The target is Protein MIX23 from Neoptera, possibly a single domain of it.

Target sequence: MATTSVQCGDFLEFQDLLKKMRLIDDKIIYMLNTTIPTESFKGQVDPTAQCKDLFQQIESEHAHRERAITKCLNVTKEKVMHMKKLKDNGDESTTLLKNLRKEQNKLRLLQSELNIEEVVRKRTVQVYYERCRGFYKPPHMDT

Starting nanobody (VHH), numbered sequentially along the chain: QVQLVESGGGLVQPGRSLRLSCAASGYTISFFFSAWYRQAPGKQRELVASINLLGLTEYADSVKGRFTISRDNGKNTVYLQMNSLKPEDTAVYYCNVGSGSYWGQGTQVTVSS

This is the structural model for those sequences.
Amino acid sequence: MATTSVQCGDFLEFQDLLKKMRLIDDKIIYMLNTTIPTESFKGQVDPTAQCKDLFQQIESEHAHRERAITKCLNVTKEKVMHMKKLKDNGDESTTLLKNLRKEQNKLRLLQSELNIEEVVRKRTVQVYYERCRGFYKPPHMDT
Amino acid sequence: QVQLVESGGGLVQPGRSLRLSCAASGYTISFFFSAWYRQAPGKQRELVASINLLGLTEYADSVKGRFTISRDNGKNTVYLQMNSLKPEDTAVYYCNVGSGSYWGQGTQVTVSS
């Protein structure tokens, strides 16, 4: 989302933010299914212009979410690396081991969020192609 | 045919407010991404504010906290509320709908004492 600050510290808050950001894909699919191939409004919607607009929003919003997840994933990887180094150097404190497990679990959940993001993107792009292929061919879609 | 008509520009003193309007005809504005751009003499056109299909907004850093974009679907109109205006805000302001597909003619905003 534009101007929305994405923070990696509170994972539940981060997951809630991603969920909210993903609502744009549901709205895009709604618009594709209700306005593009069945337009009966004379001059109210130009299907080519709307298809161009919707594709740009698909790409922009996915890129924002992917960057946020990747940033959080990289921060978490660095924390895990650091704690593993401490453990390898002989630190067996219960606090270290608990925190390492917590961050390793967060790492797995962040990878799951990337997988979810790809599923969401594929769904949206599939509906886009079905509805818009007769109206607008996005640049670089075949690459 | 599709038309965007901007209004609300003018000459104002620094610190004052203006509200720009972009009335759309020939299409339904709620189906599109909408934005305000501005272009000062000798400068490139820049994005000022945008509003997406969910109603979520984005602002240029230079206007955050002072400008507000909004959309009234019942009036088929996009607004830009400009508060605490500065001489640096002097420009022609353009309404853009459909990610570059439709542009208004522009409305002049001049902030000068």
């Amino acid at each position: 989302m534009a101007t929305t600050s994405v923070q990696c510290g509170d994972f539940l808050e981060f997951q809630d933010l991603l969920k909210k950001m993903r609502l744009i894909d549901d709205k895009i699919i709604y618009m594709l299914n209700t306005t593009i191939p069945t337009e009966s409004f004379k001059g109210q919607v130009d299907p080519t212009a709307q298809c161009k607009d919707l594709f740009q929003q698909i790409e922009s919003e996915h890129a924002h979410r992917e960057r946020a997840i990747t940033k959080c994933l990289n921060v978490t990887k660095e924390k895990v690396m650091h704690m593993k180094k401490l453990k390898d150097n002989g630190d067996e404190s219960t606090t270290l081991l608990k925190n390492l497990r917590k961050e390793q679990n967060k790492l797995r959940l962040l990878q799951s969020e990337l997988n979810i993001e790809e599923v969401v993107r594929k769904r949206t792009v599939q509906v886009y192609y079905e509805r818009c292929r007769g109206f607008y061919k996005p640049p670089h879609m075949d690459t | 045919q599709v038309q965007l008509v901007e209004s609300g520009g003018g000459l104002v003193q620094p610190g004052r407010s203006l509200r720009l309007s972009c009335a759309a005809s020939g299409y339904t504005i709620s189906f599109f991404f909408s934005a305000w751009y501005r272009q000062a003499p000798g400068k490139q056109r820049e994005l000022v504010a945008s509003i997406n299909l969910l109603g979520l907004t984005e602002y240029a850093d230079s206007v955050k906290g002072r400008f507000t974009i909004s959309r009234d679907n019942g009036k088929n109109t996009v607004y830009l509320q400009m508060n605490s205006l500065k001489p640096e805000d002097t420009a022609v302001y353009y309404c853009n709908v459909g990610s570059g597909s439709y542009w208004g003619q522009g409305t002049q905003v001049t902030v000068s004492s």

All structures and outcomes here are computed predictions, and none has been tested experimentally.

## Round 1: T28D/N52Y

With T28D/N52Y, predicted affinity decreases sharply. In the starting binder, T28 in CDR1 hydrogen-bonds to target Q44, while N52 in CDR2 rests against target I24 and hydrogen-bonds to E61. The variant cannot be placed reliably, so either replacement could be responsible, and both are dropped.

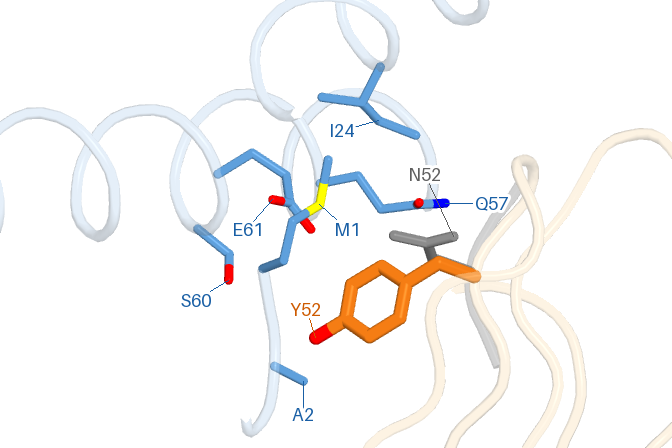
N52Y laid onto the earlier pose near target I24, Q57 and E61, with the old side chain gray, the new one orange and target residues blue. The close-ups each come from a single predicted structure, whose polar contacts are dashed; the discussion ignores those that don't recur across predictions.

## Round 2: E58H

E58H scores below the starting design. Binder E58, in CDR2, only grazes target T3, and the histidine variant has no dependable binding mode. So faint a contact does not explain the loss. The glutamate stays.

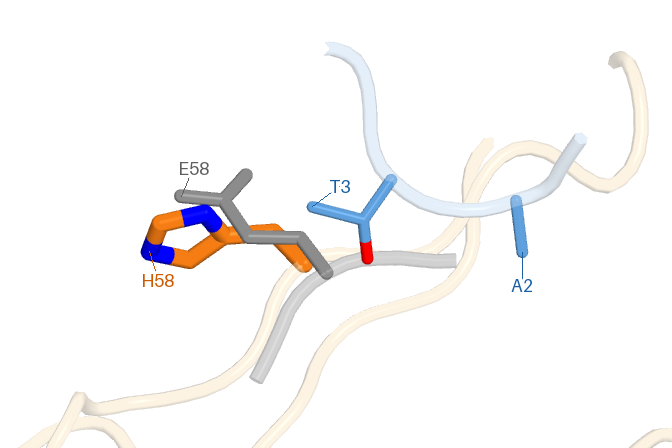
E58H beside target A2 and T3.

## Round 3: L54F/L56S/Y59F

L54F/L56S/Y59F underperforms badly in silico, and its position on the target is uncertain. Of these CDR2 residues, L54 is the most engaged, nestling against target L23, I24 and K27. Binder L56 just brushes target M1, and Y59 makes no lasting contact. A ring may be too bulky at 54, though that replacement is not isolated.

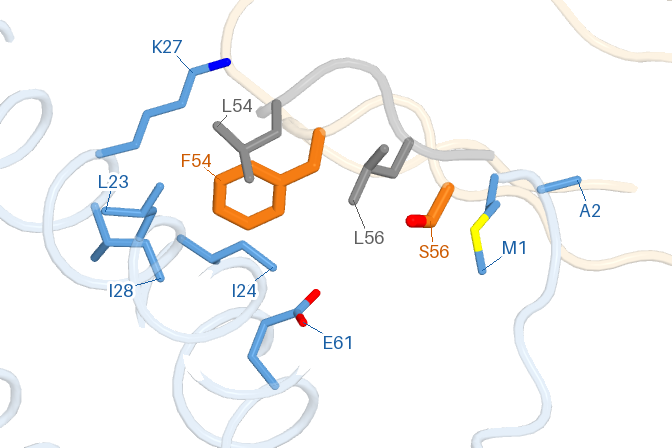
L54F/L56S with target residues including M1, L23, I24 and K27.

## Round 4: F33W

F33W is predicted to diminish binding greatly. Binder F33, in CDR1, lies against target Q57 and hydrogen-bonds to D53 through its backbone. No trustworthy complex emerges with tryptophan, whose wide, rigid ring may not fit while that backbone bond is in place. The starting design remains the best design so far.

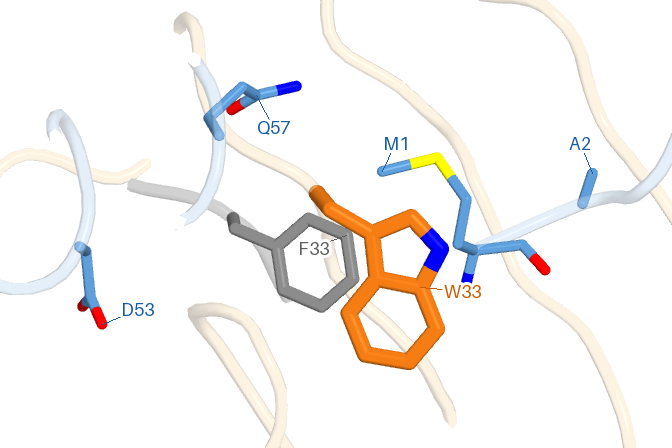
F33W near target D53 and Q57.

## Round 5: S34Q

Predicted affinity increases with S34Q. Neither serine nor glutamine at this CDR1 position touches the target consistently, but nearby binder F32 gains contact with target V45. The effect is presumably indirect, perhaps through how the loop is supported. S34Q is carried forward.

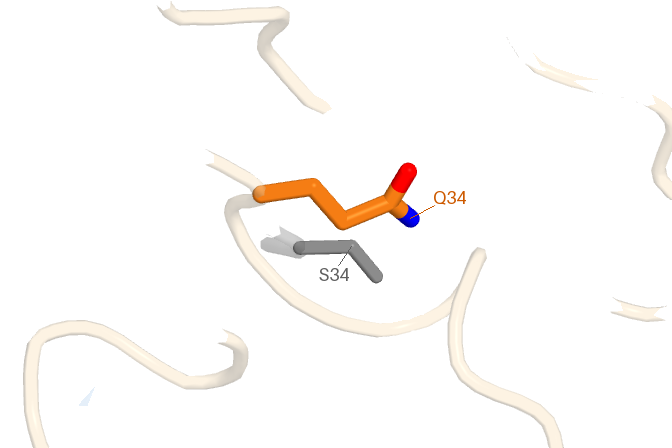
S34Q, with no target residue close enough to draw.

## Round 6: F33R/L56F/E58H

F33R/L56F/E58H outperforms the best design so far in silico. Binder R33 keeps the backbone bond to target D53 and the contact with Q57. Binder L56, by now against target M21, becomes a phenylalanine that also reaches K20.

Binder E58 has come to lie by target H64, hydrogen-bonding to it but sitting close to the like-charged E61. H58 touches both and hydrogen-bonds to E61, plausibly turning repulsion into attraction. That clash was not seen going into round 2, which may be why E58H alone fared differently.

Elsewhere, binder N52 and L53 add contact with target E61 and K27 respectively, while binder F31 loses target T35 and F32 loses V45. All three replacements are kept, and none can be credited alone.

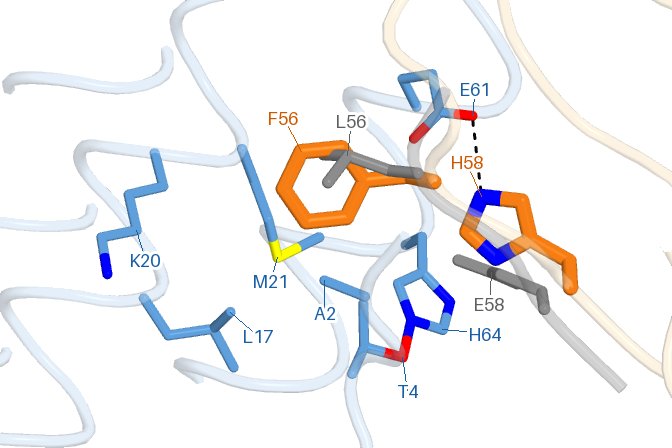
E58H and L56F among target residues including K20, M21, E61 and H64.

## Round 7: L53P

L53P scores far below the best design so far and yields no reliable complex. Binder L53, in CDR2, lies against target K27 and Q57, with a backbone hydrogen bond to the latter. Proline shortens the side chain, constrains the loop and removes the backbone NH, any of which could disturb this arrangement.

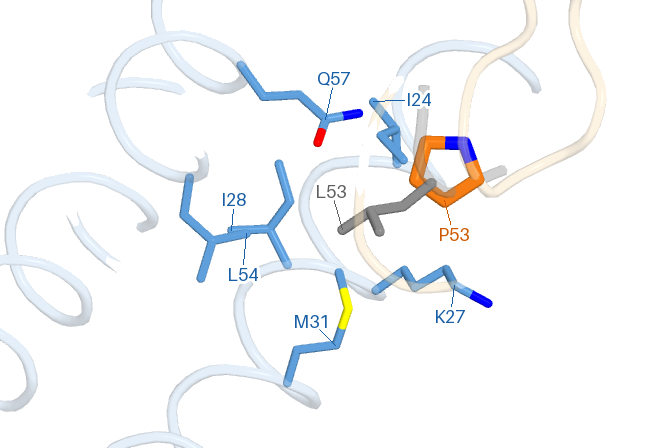
L53P with target residues including K27 and Q57.

## Round 8: N52Y/F56L

N52Y/F56L is predicted to diminish binding, and the nanobody shifts on the target. Binder Y52 trades the asparagine's contacts with target I24 and E61 for Q56 and Q57, including a hydrogen bond to Q56. Binder L56 leaves target K20 and M21 for Q57.

Despite some gains in CDR1 and CDR2, binder F31 loses target M31, V45 and its backbone bond to Q50. Together with round 1, this suggests that tyrosine is too large for the site N52 occupies, although it is never tried alone.

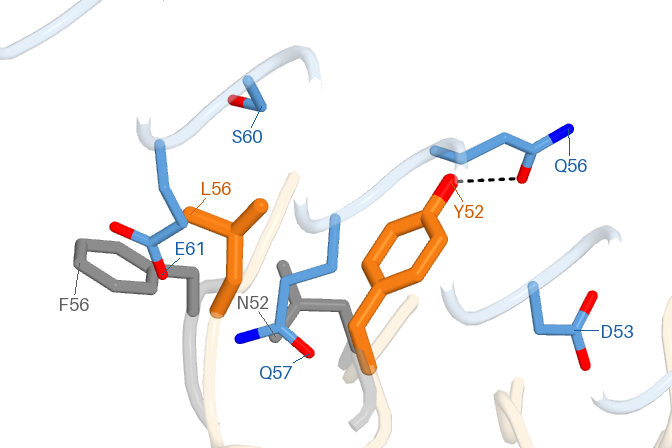
N52Y/F56L near target Q56, Q57 and E61, with the old binder laid onto the new pose.

## Round 9: F56I/H58K

Predicted affinity decreases with F56I/H58K. Binder K58 forms a salt bridge with target E61 but gives up the histidine's close fit against E61 and H64. Binder I56 no longer holds target K20 or M21. The charge pair apparently does not make up for what the two rings provided, and both rings stay.

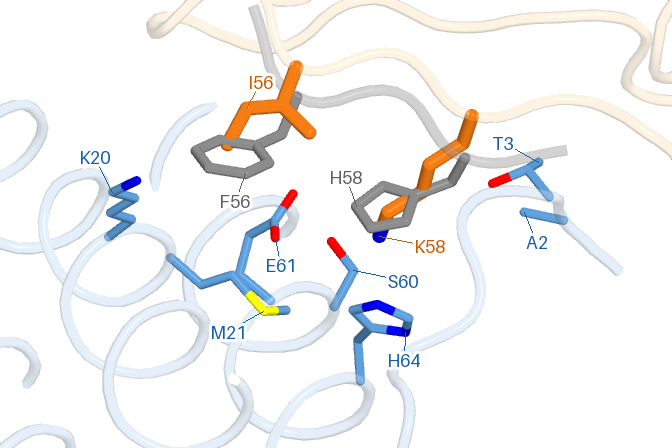
H58K and F56I with target residues including K20, M21, E61 and H64.

## Round 10: L53T/G55Y/G98K

L53T/G55Y/G98K underperforms by a wide margin in silico, leaving no credible binding mode. Threonine offers less nonpolar surface than binder L53 does to target K27 and Q57. Binder G55 has no persistent contact, and G98 in CDR3 only skims target A49 and D53. Large side chains at these glycines could strain or crowd the loops, but the causes cannot be separated.

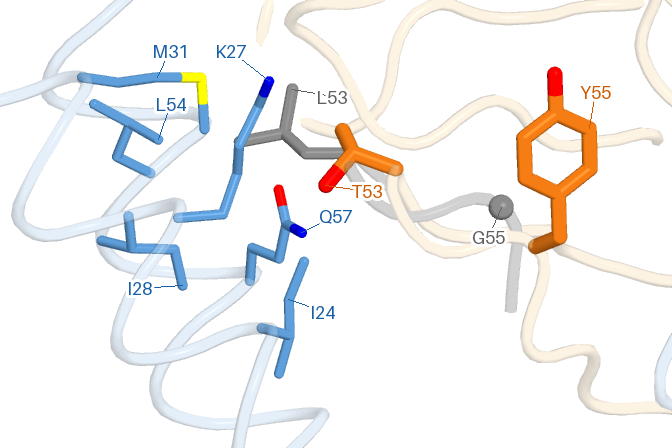
L53T/G55Y near target residues including I24, K27 and Q57.

## Round 11: F32I/L54V/G98L

F32I/L54V/G98L is predicted to diminish binding severely. Binder F32 covers target A49, Q50 and D53, whereas I32 merely brushes V45. Binder L98 takes over that surface, and V54 retains target L23, I24 and K27.

A few contacts appear elsewhere, but binder F31 loses target V45, and the backbone bonds from binder F31 and R33 to target Q50 and D53 both disappear. Covering the same patch from CDR3 seems a poor substitute for a well-seated CDR1.

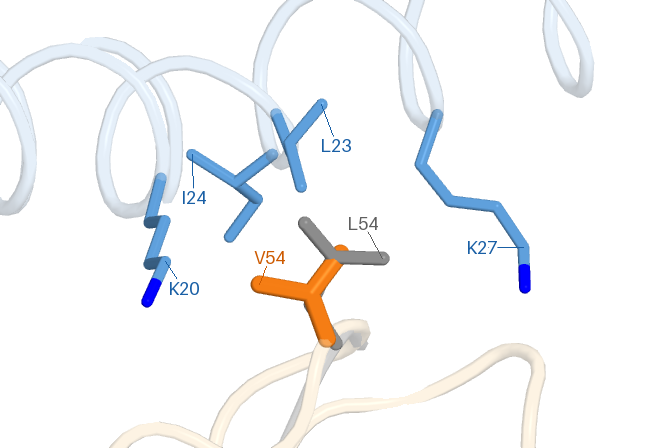
L54V with target K20, L23, I24 and K27.

## Round 12: F56W

F56W leaves predicted affinity essentially unchanged. Binder W56 keeps target K20 and M21 and extends to L17. This site appears to accept a larger ring without rewarding it, so F56 stays.

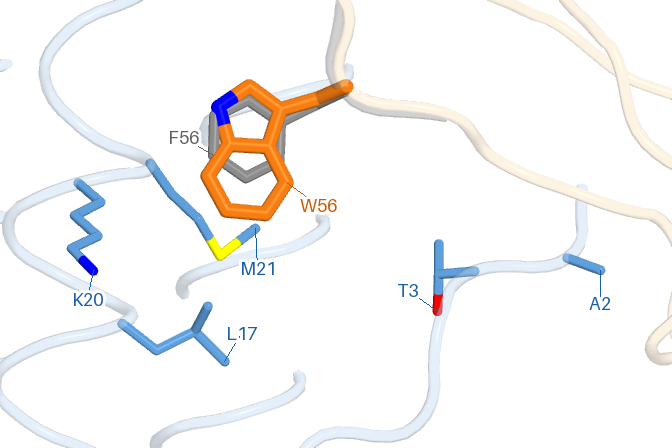
F56W near target L17, K20 and M21.

## Round 13: Y27N/L54V

Y27N/L54V is predicted to boost binding. In CDR1, binder Y27 hardly reaches target Q44, while the compact, polar N27 hydrogen-bonds to its backbone. Binder V54 holds the same target residues as leucine: L23, I24 and K27.

Binder F31 regains target T35, F32 regains V45 and L53 adds I24, although F56 loses K20. Either replacement may drive the gain, and valine now looks an unlikely culprit in round 11. Both are carried forward.

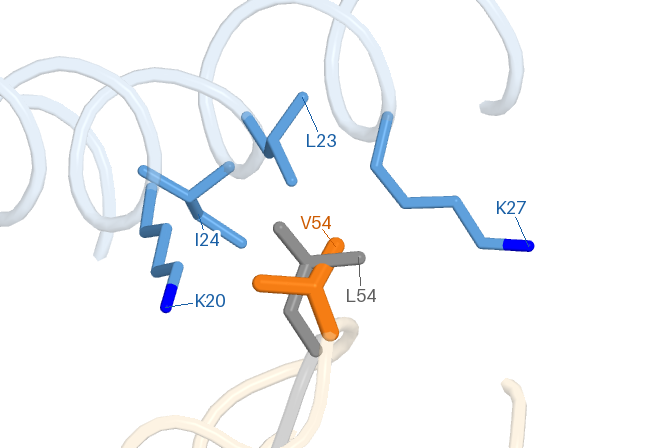
L54V beside target K20, L23, I24 and K27.

## Round 14: L53Y/Y102F

L53Y/Y102F scores far below the best design so far. Binder F102, in CDR3, touches target A49 as the tyrosine did. Binder Y53, however, abandons target I24, K27 and the backbone bond to Q57 for I28, M31 and L54. Binder N52, V54 and F56 each lose a contact too, suggesting that the larger ring unseats CDR2.

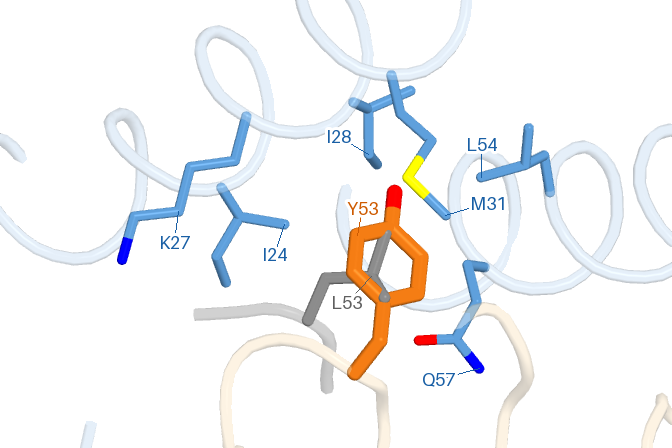
L53Y among target I24, K27, I28, M31, L54 and Q57.

## Round 15: N27D/F32I/S101N

Predicted affinity decreases steeply with N27D/F32I/S101N. Binder D27 lies along target G43, Q44 and V45 but lacks the bond to the Q44 backbone. Binder I32 keeps target V45 and D53 while losing A49 and Q50.

Binder N101 and T28 gain hydrogen bonds to the backbone of target A49 and G43 respectively, yet binder F31, V54 and S99 each shed a contact. As in round 11, isoleucine covers less than F32, which probably contributes.

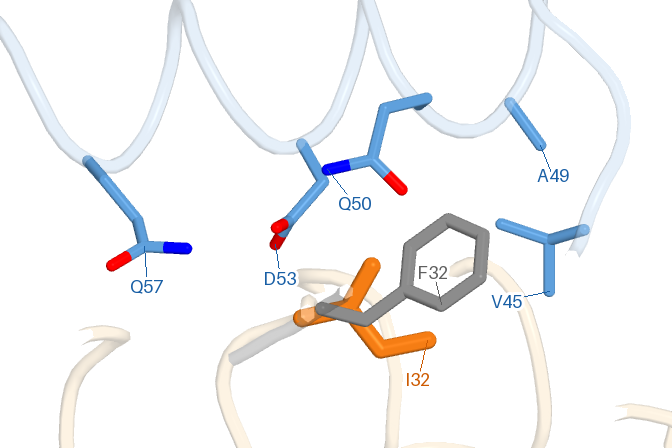
F32I with target V45, A49, Q50, D53 and Q57.

## Round 16: F56L/G98E

F56L/G98E underperforms heavily in silico. Binder F56, now resting on target L17 and M21, becomes a leucine that only grazes E61. Binder E98 meets target A49, placing an acid in the vicinity of target D53, which may be unfavorable. Binder N27 loses its bond to target Q44, S99 its backbone bond to D53, and N52 its snug contact with E61. Neither replacement is kept.

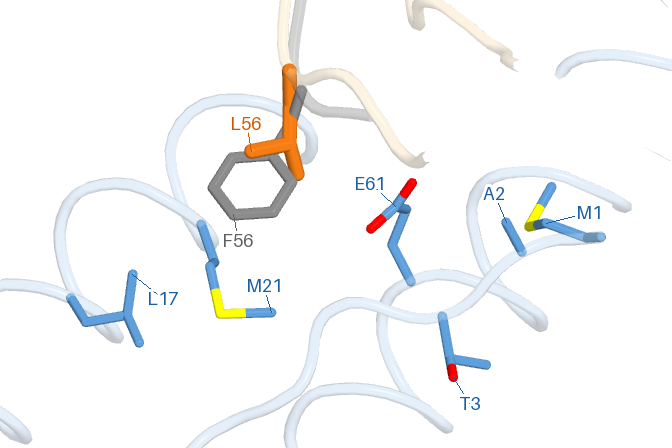
F56L with target residues including L17, M21 and E61.

## The final design

The overall best comes from round 13 and carries Y27N/F33R/S34Q/L54V/L56F/E58H. It scores far above the start, and its interface is modelled with confidence.

Final sequence: QVQLVESGGGLVQPGRSLRLSCAASGNTISFFRQAWYRQAPGKQRELVASINLVGFTHYADSVKGRFTISRDNGKNTVYLQMNSLKPEDTAVYYCNVGSGSYWGQGTQVTVSS

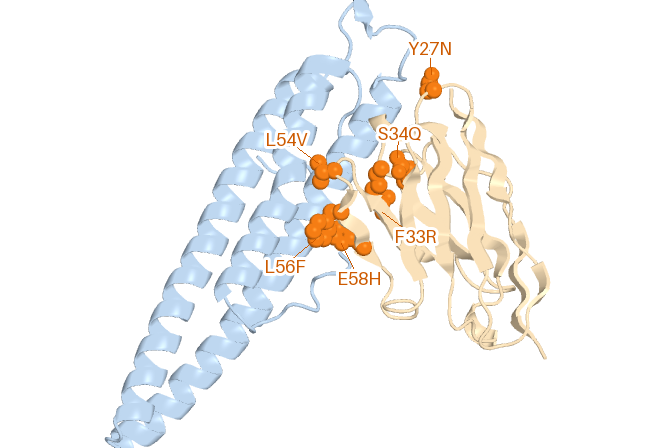
The final complex, with the target pale blue, the binder pale orange and side chains that differ from the start as orange spheres.

## What the predictions favor

In CDR1, the predictions favor phenylalanines at binder 31 and 32, together covering target M31, T35, V45, A49, Q50 and D53, with backbone bonds from 31 and 33 to target Q50 and D53. Binder 33 accommodates phenylalanine or arginine, N27 supplies a bond to the target's Q44 backbone, and Q34 appears to help indirectly.

In CDR2, they favor a small polar N52 bonded to target E61, and aliphatic L53 and V54 (or L54) against the target surface around I24 and K27. Binder 56 suits phenylalanine or tryptophan beside target M21, and H58 fits between target E61 and H64 in the final setting. In CDR3, binder S99 hydrogen-bonds to target D53 and Q56, while Y102 rests against A49.

The clearest replacements to avoid are F33W and L53P, each tested alone. Evidence from combinations also argues against tyrosine at binder 52 or 53, threonine at 53, isoleucine at 32, giving up the ring at 56 and enlarging G98. New contacts are not enough when they come at the cost of the existing backbone bonds and aromatic packing.